Nanobody variants against a euryarchaeal archease domain-containing protein

The nanobody covered a surface made mostly of β-strands on an archease domain-containing protein from Euryarchaeota, together with a few neighboring helix and loop residues. All structures were computed, and each edit's effect on binding was judged by calculation rather than measured.

Target sequence: MSFEERDHTADILMHIRADGPAGLFADAGHALMKIMYKGTAKPLQEITITAAGPTLDHLLHVFLSDLLFESEVRNLVFCEFEFIFGEGEVTAILRGEPFNPSVHGGGAEVKGISWHGLFIKSEQDGLTCDILFDV

Starting nanobody: QVQLVESGGGLVQAGGSLRLSCAASGFTVSFYQMAWYRQAPGKQRELVAAILASDSTHYADFVKGRFTISRGNAKNTVYLQMNSLSVEDTAVYYCATNEFTPDLRFKMYWGQGTQVTVSS

Here is the predicted structure of the unmutated complex.
């Protein structure tokens, strides 16, 4: 009787840089879609989701977690992101198309977005954030 | 100093129309997210419509195509055209904008509100 653990896909750390909060959230959303899916998508359908939280860091994590869930449940690949910020919340306007295995297949299964090290930094030339995706 | 002054509210019969205006000073409306919120007695304030710096618009689901948000950049004014009004639209309507400070604190700016009352 023998056992051997094999390597599997390592978790993915993405470094995001943007000029402001809306751009940062958009780039983070694009990063998640690029991990989950191959190819490109067209903005044929629109849905909205609302994330709530006490800080911009919390809003980003909740947004990405909800984006992951909605993409999987609705079988949609998103390619455009717009954001409406309000008191303790963000509404994301998501545009994309139905998943097509021959176009969008071959990406990684994302299990979640880690809270570990998720911290948005304000620097002289914009915002930065490291995001760890559990795959 | 940011100021937002709403006008155009009033009493209207169900099925009627109103146009709300929000005159802004202290900033340029075309560079910022602008929004209309509403609050009925005993309820939480809720988003009605937003127009982004990109000119993209967003509407709450209850709007159902009845309202249109727009900007008059020459007058530094945001509008809400409200058609096919029903009793459920009775509320105080607020114009709002926001910013993030350099230390990433969120700050919201509100007008005084304008009352809309829809009679059946």
């Amino acid at each position: 009787m023998s056992f051997e653990e094999r390597d599997h896909t390592a978790d993915i750390l993405m470094h995001i840089r943007a000029d402001g909060p809306a751009g940062l959230f958009a780039d983070a959303g694009h990063a998640l879609m690029k991990i989950m899916y191959k190819g490109t998508a067209k903005p044929l359908q629109e849905i909205t989701i609302t994330a709530a939280g006490p800080t911009l860091d919390h809003l980003l994590h909740v947004f990405l977690s909800d984006l992951l869930f909605e993409s999987e449940v609705r079988n949609l690949v998103f390619c455009e992101f717009e954001f409406i910020f309000g008191e303790g919340e963000v509404t994301a306007i998501l545009r994309g198309e139905p998943f097509n295995p021959s176009v969008h297949g071959g990406g990684a299964e994302v299990k979640g977005i880690s809270w570990h090290g998720l911290f948005i930094k304000s620097e002289q030339d914009g915002l930065t954030c490291d995001i760890l995706f559990d795959v | 100093q940011v100021q937002l002054v709403e006008s155009g509210g009033g009493l209207v019969q169900a099925g009627g129309s109103l146009r709300l205006s929000c005159a802004a000073s202290g900033f340029t409306v075309s560079f910022y997210q602008m929004a209309w919120y509403r609050q009925a007695p005993g309820k939480q304030r809720e988003l009605v419509a937003a127009i982004l710096a990109s000119d993209s618009t967003h509407y709450a689901d209850f709007v159902k195509g009845r309202f249109t948000i727009s900007r008059g950049n020459a007058k530094n004014t945001v509008y809400l055209q409200m058609n096919s009004l029903s009793v459920e639209d009775t509320a105080v309507y607020y114009c709002a904008t926001n910013e993030f400070t350099p230390d990433l604190r969120f700050k919201m700016y509100w007008g005084q509100g304008t009352q809309v009352t829809v009679s059946s």

Numbering ran sequentially along each chain, without an antibody scheme. At the start, binder Q33, L47, A50 and H58 surrounded target I84, while binder Q33 and N98 hydrogen-bonded to the backbone of target F85. CDR2 also met target E82, and CDR3 spread over a largely nonpolar patch that included target P21, L56, F85, I120 and L127. Each trial was built on the current lead, the best design up to that point.

Trial 1 made L104→Y in CDR3, where leucine lay against target I120, S122 and L127. With the starting design as the baseline, the edit lowered predicted affinity and was dropped. Tyrosine kept only target L127, although binder M108 gained contact with target G86. The larger, rigid ring probably fitted this patch less well.

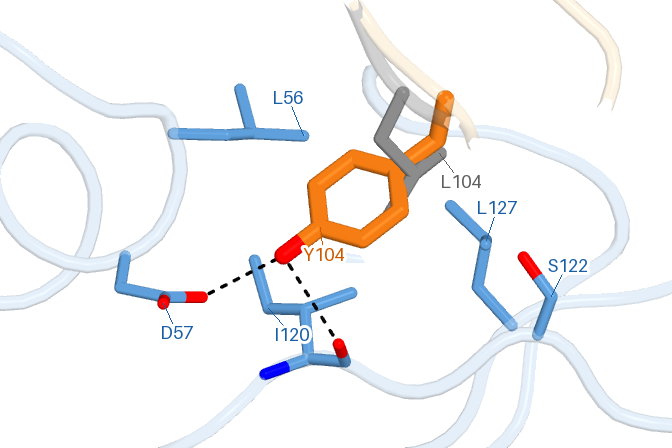
L104→Y, with the old side chain in gray, the new one in orange, and target L56, D57, I120, S122 and L127 in blue. The close-ups each come from a single predicted structure, whose polar contacts are dashed; a bond that most other predictions lack is treated as absent in the text.

Trial 2 combined S56→D in CDR2 with F100→R in CDR3. The serine had hydrogen-bonded to target E82, and the phenylalanine had rested on target P21, L56 and F85. By the model's reckoning, the variant was a far weaker binder than the current lead. It could not be placed reliably on the target. Either an acid beside a glutamate or a charge in a nonpolar patch could have been responsible.

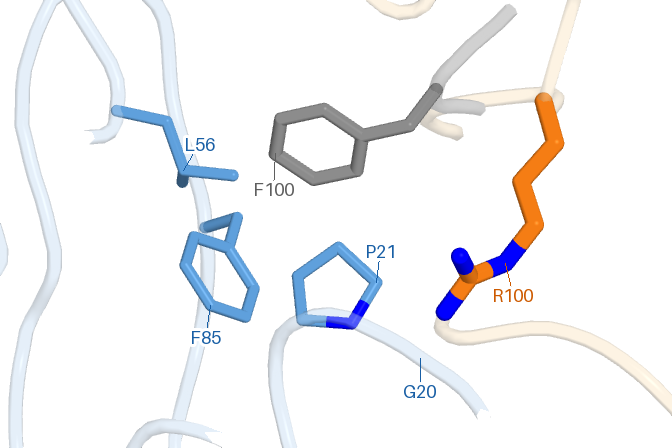
F100→R near target P21, L56 and F85, with the variant laid onto the earlier design's pose.

Trial 3 paired L104→S with M108→N in CDR3. The leucine had covered target I120, S122 and L127, while the methionine grazed target G86 and E87. Checked in silico, the pair looked like a large downgrade. No dependable binding geometry emerged, perhaps because both edits replaced nonpolar surface with small polar groups.

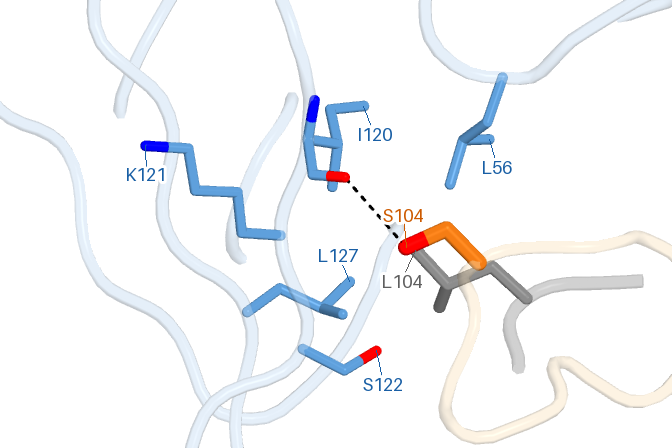
L104→S beside target L56, I120, S122 and L127.

Trial 4 made Q33→Y in CDR1, where glutamine touched target I84 and bonded to the backbone of target F85. Relative to the current lead, the edit sharply lowered predicted affinity. The nanobody's placement became uncertain. A bulky ring probably could not reproduce the glutamine amide's close approach to the strand backbone.

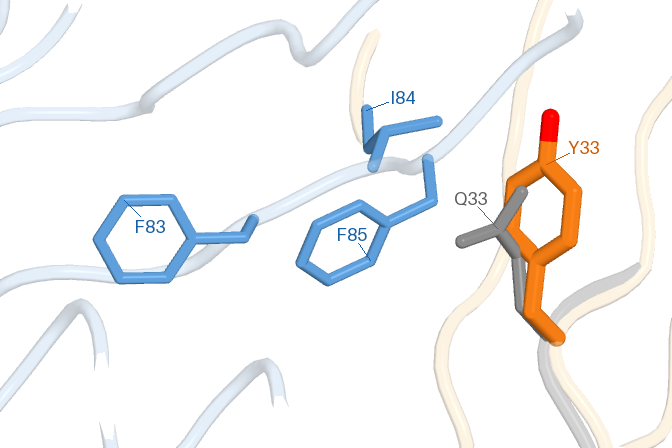
Q33→Y near target F83, I84 and F85, with the variant laid onto the earlier design's pose.

Trial 5 joined P102→G with L104→V in CDR3. The proline's backbone had bonded to target S122, which the leucine also touched along with target I120 and L127. The model rated this variant a weaker binder than the current lead. Glycine kept the bond and valine added target K121, but binder F100 lost target L56. A looser loop or a shorter side chain may have been the cause.

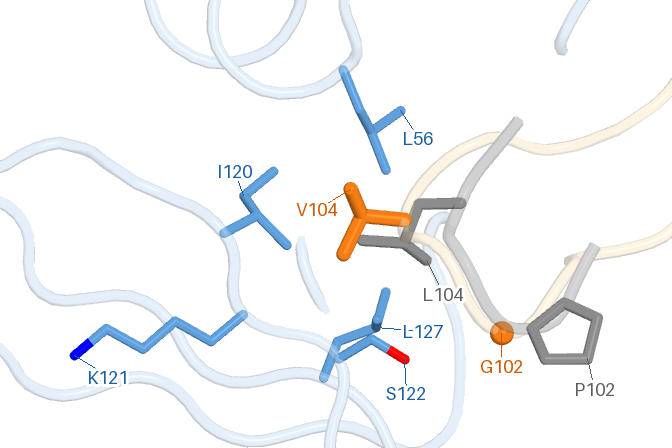
P102→G and L104→V beside target I120, K121, S122 and L127.

Trial 6 made F106→P, removing a CDR3 ring that lay along target F85, G86 and E87. In silico, this looked like a downgrade, and the starting design remained the current lead. Proline only skimmed target G86 and G88, and binder P102 and L104 both lost their hold on target S122. Reduced packing and an altered loop shape were plausible causes.

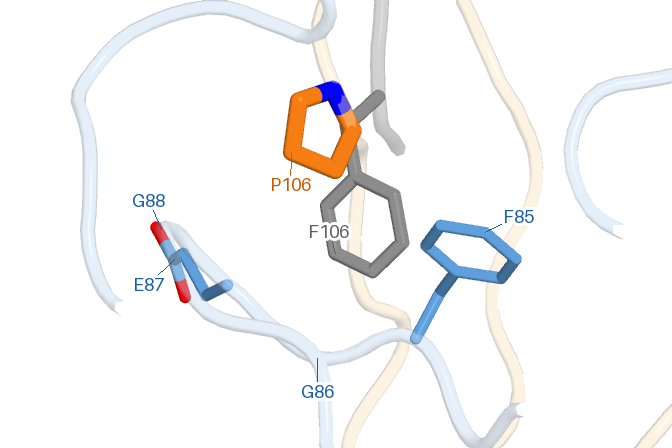
F106→P beside target F85, G86, E87 and G88.

Trial 7 combined F106→P with H58→Y in CDR2. The phenylalanine had contacted target F85 through E87, and the histidine target I84 and I93. Against the current lead, the pair raised predicted affinity, and both edits were carried forward. Tyrosine spanned target T48, I84 and T91, and binder S56 gained a hydrogen bond to target R95. Because proline alone had been unfavorable, the gain pointed to tyrosine, whose larger ring probably covered the strand surface better.

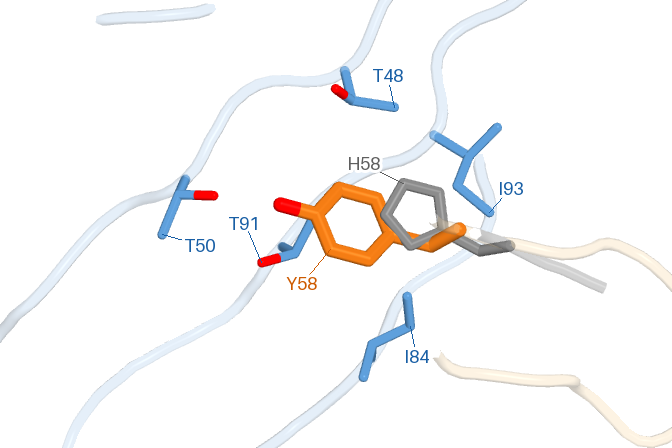
H58→Y among target T48, I84, T91 and I93.

Trial 8 made S56→I, replacing a serine now hydrogen-bonded to target E82 and R95. By the model's reckoning, the variant bound more weakly than the current lead. Isoleucine leaned on target E82 without either bond, and binder S54 also lost its bond to that glutamate. Nonpolar contact appeared to be a poor substitute for a hydroxyl at this charged site.

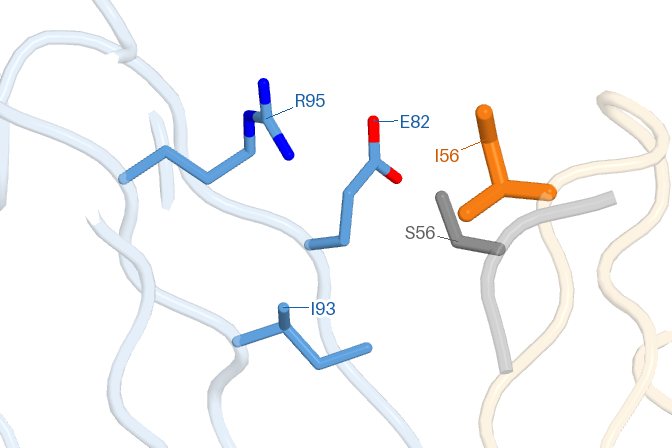
S56→I beside target E82, I93 and R95.

Trial 9 paired F31→D in CDR1 with D55→G in CDR2, at positions without steady target contact. Checked computationally, the pair looked like an upgrade, and the variant became the current lead. Neither new residue engaged the target, although binder Q33 gained packing against target F85. The contacts did not clearly explain the gain or show which edit mattered.

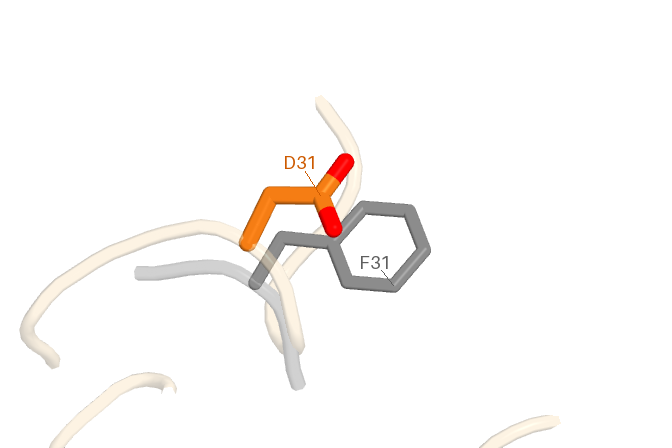
F31→D, with no target residue close enough to be drawn.

Trial 10 made Y58→S, removing the ring that covered target T48, I84 and T91. With the current lead as the baseline, the edit greatly lowered predicted affinity. Serine touched only target I93. Since it also carried a hydroxyl, the result suggested that tyrosine's value lay in its ring and reach.

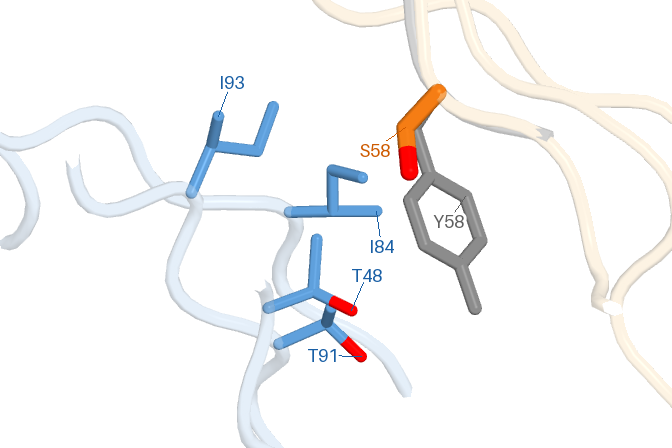
Y58→S among target T48, I84, T91 and I93.

Trial 11 combined Q33→H with P102→L. The glutamine had packed against target I84 and F85 and bonded to the latter's backbone, while the proline merely brushed target S122. The variant was modelled as a much weaker binder than the current lead. Histidine made only faint contact with target F83, whereas the leucine's backbone bonded to target S122. Loss of the glutamine's bond was a likely cause, consistent with trial 4, but the edits were not separated.

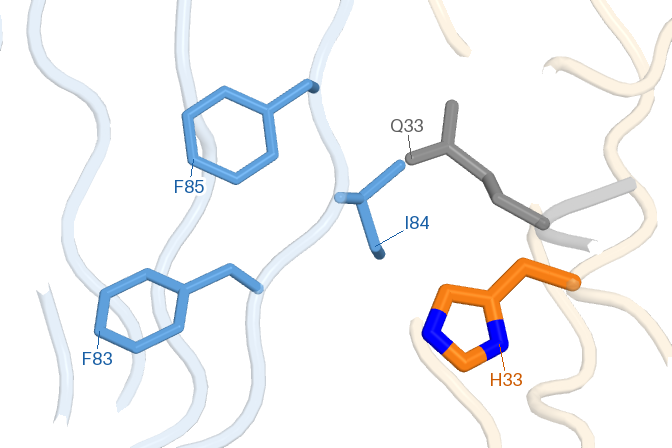
Q33→H beside target F83, I84 and F85.

Trial 12 made S56→L at the serine that bonded to target E82 and R95. In silico, it looked like a large downgrade. Like isoleucine, leucine rested on target E82, and binder S54 lost its bond there. Covering a carboxylate while removing its partners was probably costly, though the contacts did not explain the larger drop with leucine.

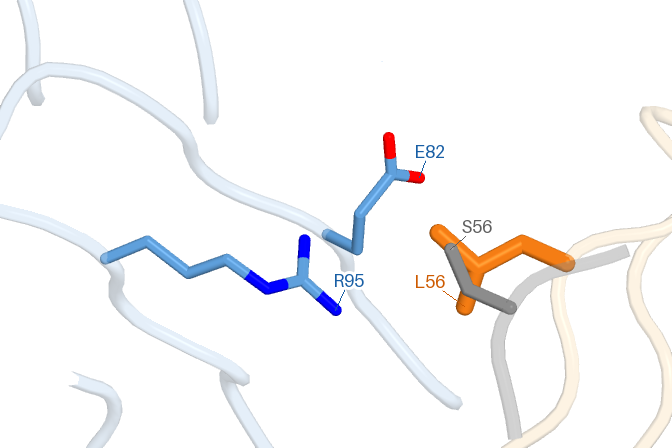
S56→L beside target E82 and R95.

Trial 13 paired S56→A with L104→I. The serine had bonded to target E82 and R95, and the leucine by now lay against target L56, I120 and L127. Relative to the current lead, the pair sharply lowered predicted affinity. Alanine scarcely reached the serine's partners, and isoleucine traded target L56 for target S122. Either change could have outweighed a new hydrogen bond from binder W110 to target E87.

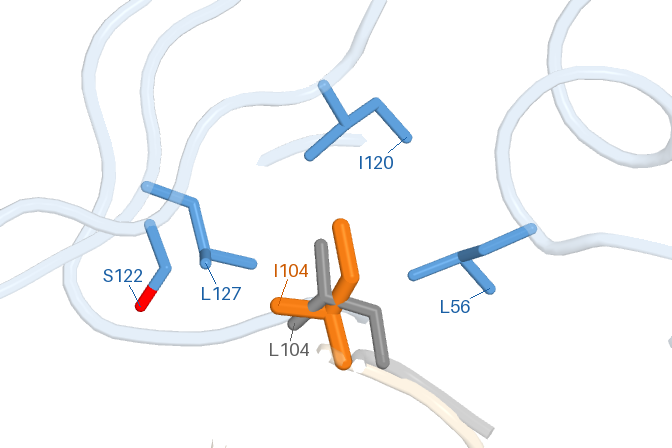
L104→I beside target L56, I120, S122 and L127.

Trial 14 made P106→V, where proline had only glancing contact with target G86. The model rated the variant a stronger binder than the current lead, and the edit was carried forward. Valine settled against target G86, although binder Q33 lost its packing on target F85. Like the original phenylalanine, valine probably offered better nonpolar contact and less backbone constraint than proline.

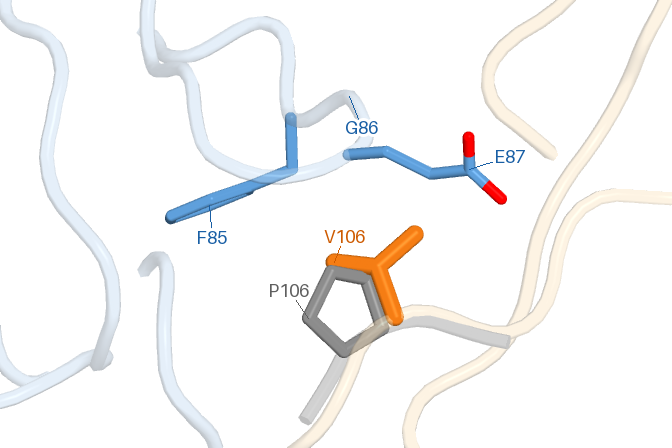
P106→V beside target F85, G86 and E87.

Trial 15 combined L52→N and S56→K in CDR2. The leucine had lain along target E82, F83 and I84, and the serine had bonded to target E82 and R95. Checked in silico, the pair looked like a major downgrade. Asparagine bonded to target E82 and the backbone of target F83, while lysine formed a salt bridge with target E46. These polar contacts, which compete with water, apparently did not repay the lost packing and serine bonds.

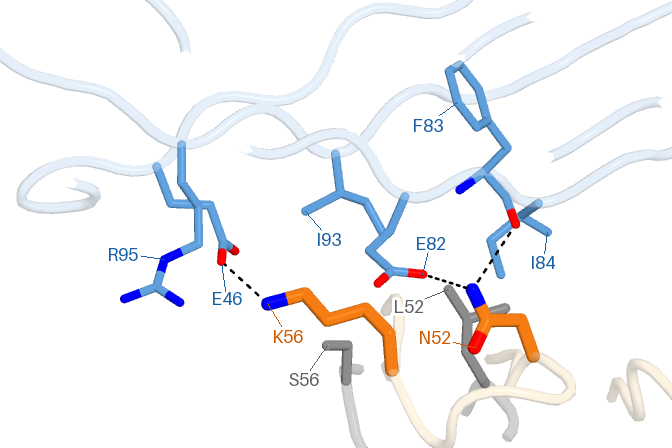
L52→N and S56→K among target E46, E82, F83, I84 and R95.

Trial 16 joined Y58→N with L104→I. The tyrosine had covered target T48, I84 and T91, and the leucine target L56, I120 and L127. Against the current lead, predicted affinity fell steeply. Asparagine touched target I84 and I93 but neither threonine, and binder S56 lost its bond to target R95. Isoleucine kept the leucine's partners and added target K121 and S122. The missing ring was a plausible cause, as in trial 10, although isoleucine was never tested alone.

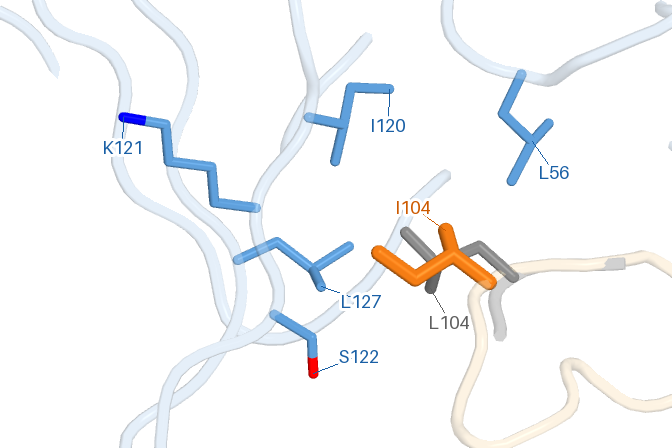
L104→I beside target L56, I120, K121, S122 and L127.

Trial 17 paired Q33→L with F100→N. The glutamine had engaged target I84 and the backbone of target F85, and the phenylalanine target P21, L56 and F85. By the model's reckoning, the variant was a weaker binder than the current lead. Leucine kept target I84 without the hydrogen bond, and asparagine only brushed target G20, P21 and A22. Binder P102 gained contacts while binder L104 lost target L56 and L127, suggesting that CDR3 had shifted on the nonpolar patch. Either edit may have contributed.

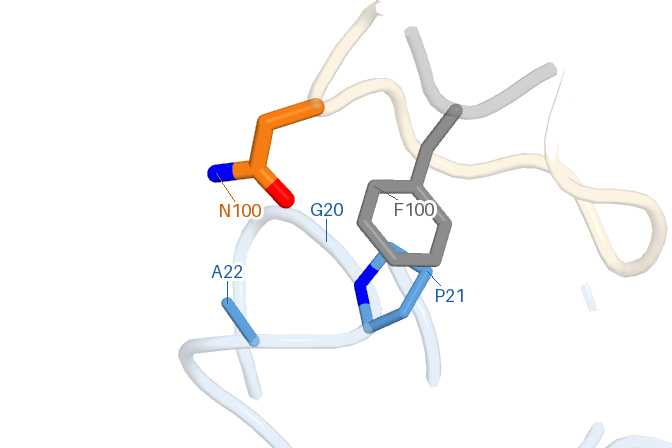
F100→N near target G20, P21 and A22, with the old binder laid onto the new pose.

Trial 18 made S56→R, replacing the hydroxyl that bonded to target E82 and R95. Computationally, it looked like a downgrade. Arginine formed a salt bridge with target E80 but lay close to the positive charge of target R95. Repulsion and the lost hydrogen bonds probably outweighed the new pairing.

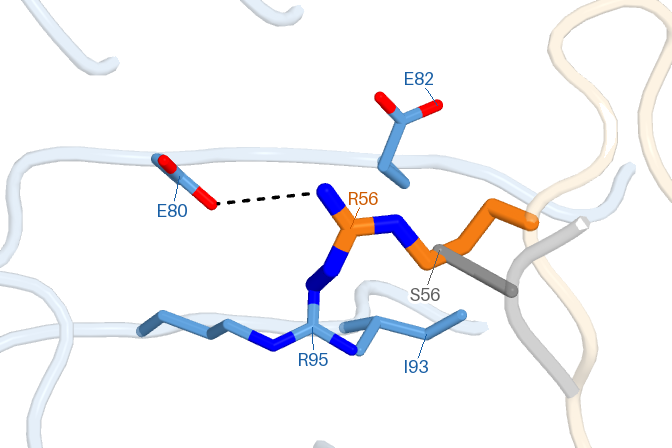
S56→R among target E80, E82, I93 and R95.

The best design overall came from trial 14 and differed from the start by F31→D, D55→G, H58→Y and F106→V. It was predicted to bind far better than the start, and its interface was modelled with confidence.

Final nanobody: QVQLVESGGGLVQAGGSLRLSCAASGFTVSDYQMAWYRQAPGKQRELVAAILASGSTYYADFVKGRFTISRGNAKNTVYLQMNSLSVEDTAVYYCATNEFTPDLRVKMYWGQGTQVTVSS

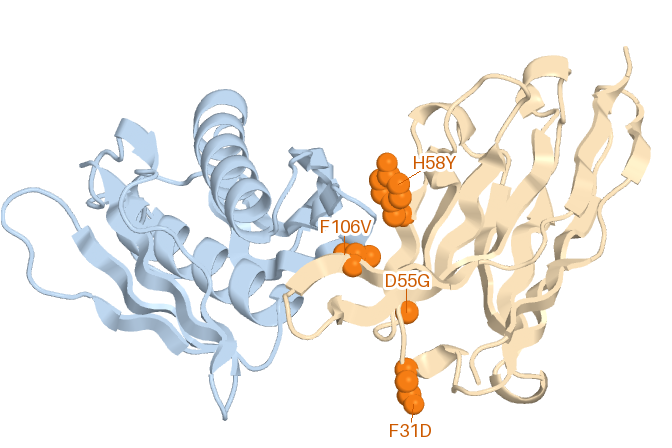
The whole final complex, with the target in pale blue, the binder in pale orange and side chains that differ from the start as orange spheres.

Taken together, the predictions favored a binder that gripped the target strand around I84 and F85. Binder Q33 and N98 supplied hydrogen bonds to its backbone, binder A50 and L52 supplied nonpolar packing, and a tyrosine at binder position 58 extended the cover to target T48 and T91. Beside target E82 and R95, they favored serine's small hydroxyl at binder position 56. In CDR3, they favored phenylalanine at 100 and leucine at 104 on the nonpolar patch, though position 100 was only changed in pairs. At binder position 106, valine and phenylalanine each outranked proline but were not compared directly.

The predictions disfavored rings at binder position 33, bulky or charged residues at 56, small polar residues at 58 and tyrosine at 104. Variants that gained a salt bridge while giving up close-fitting hydrogen bonds or nonpolar packing were still expected to bind less well.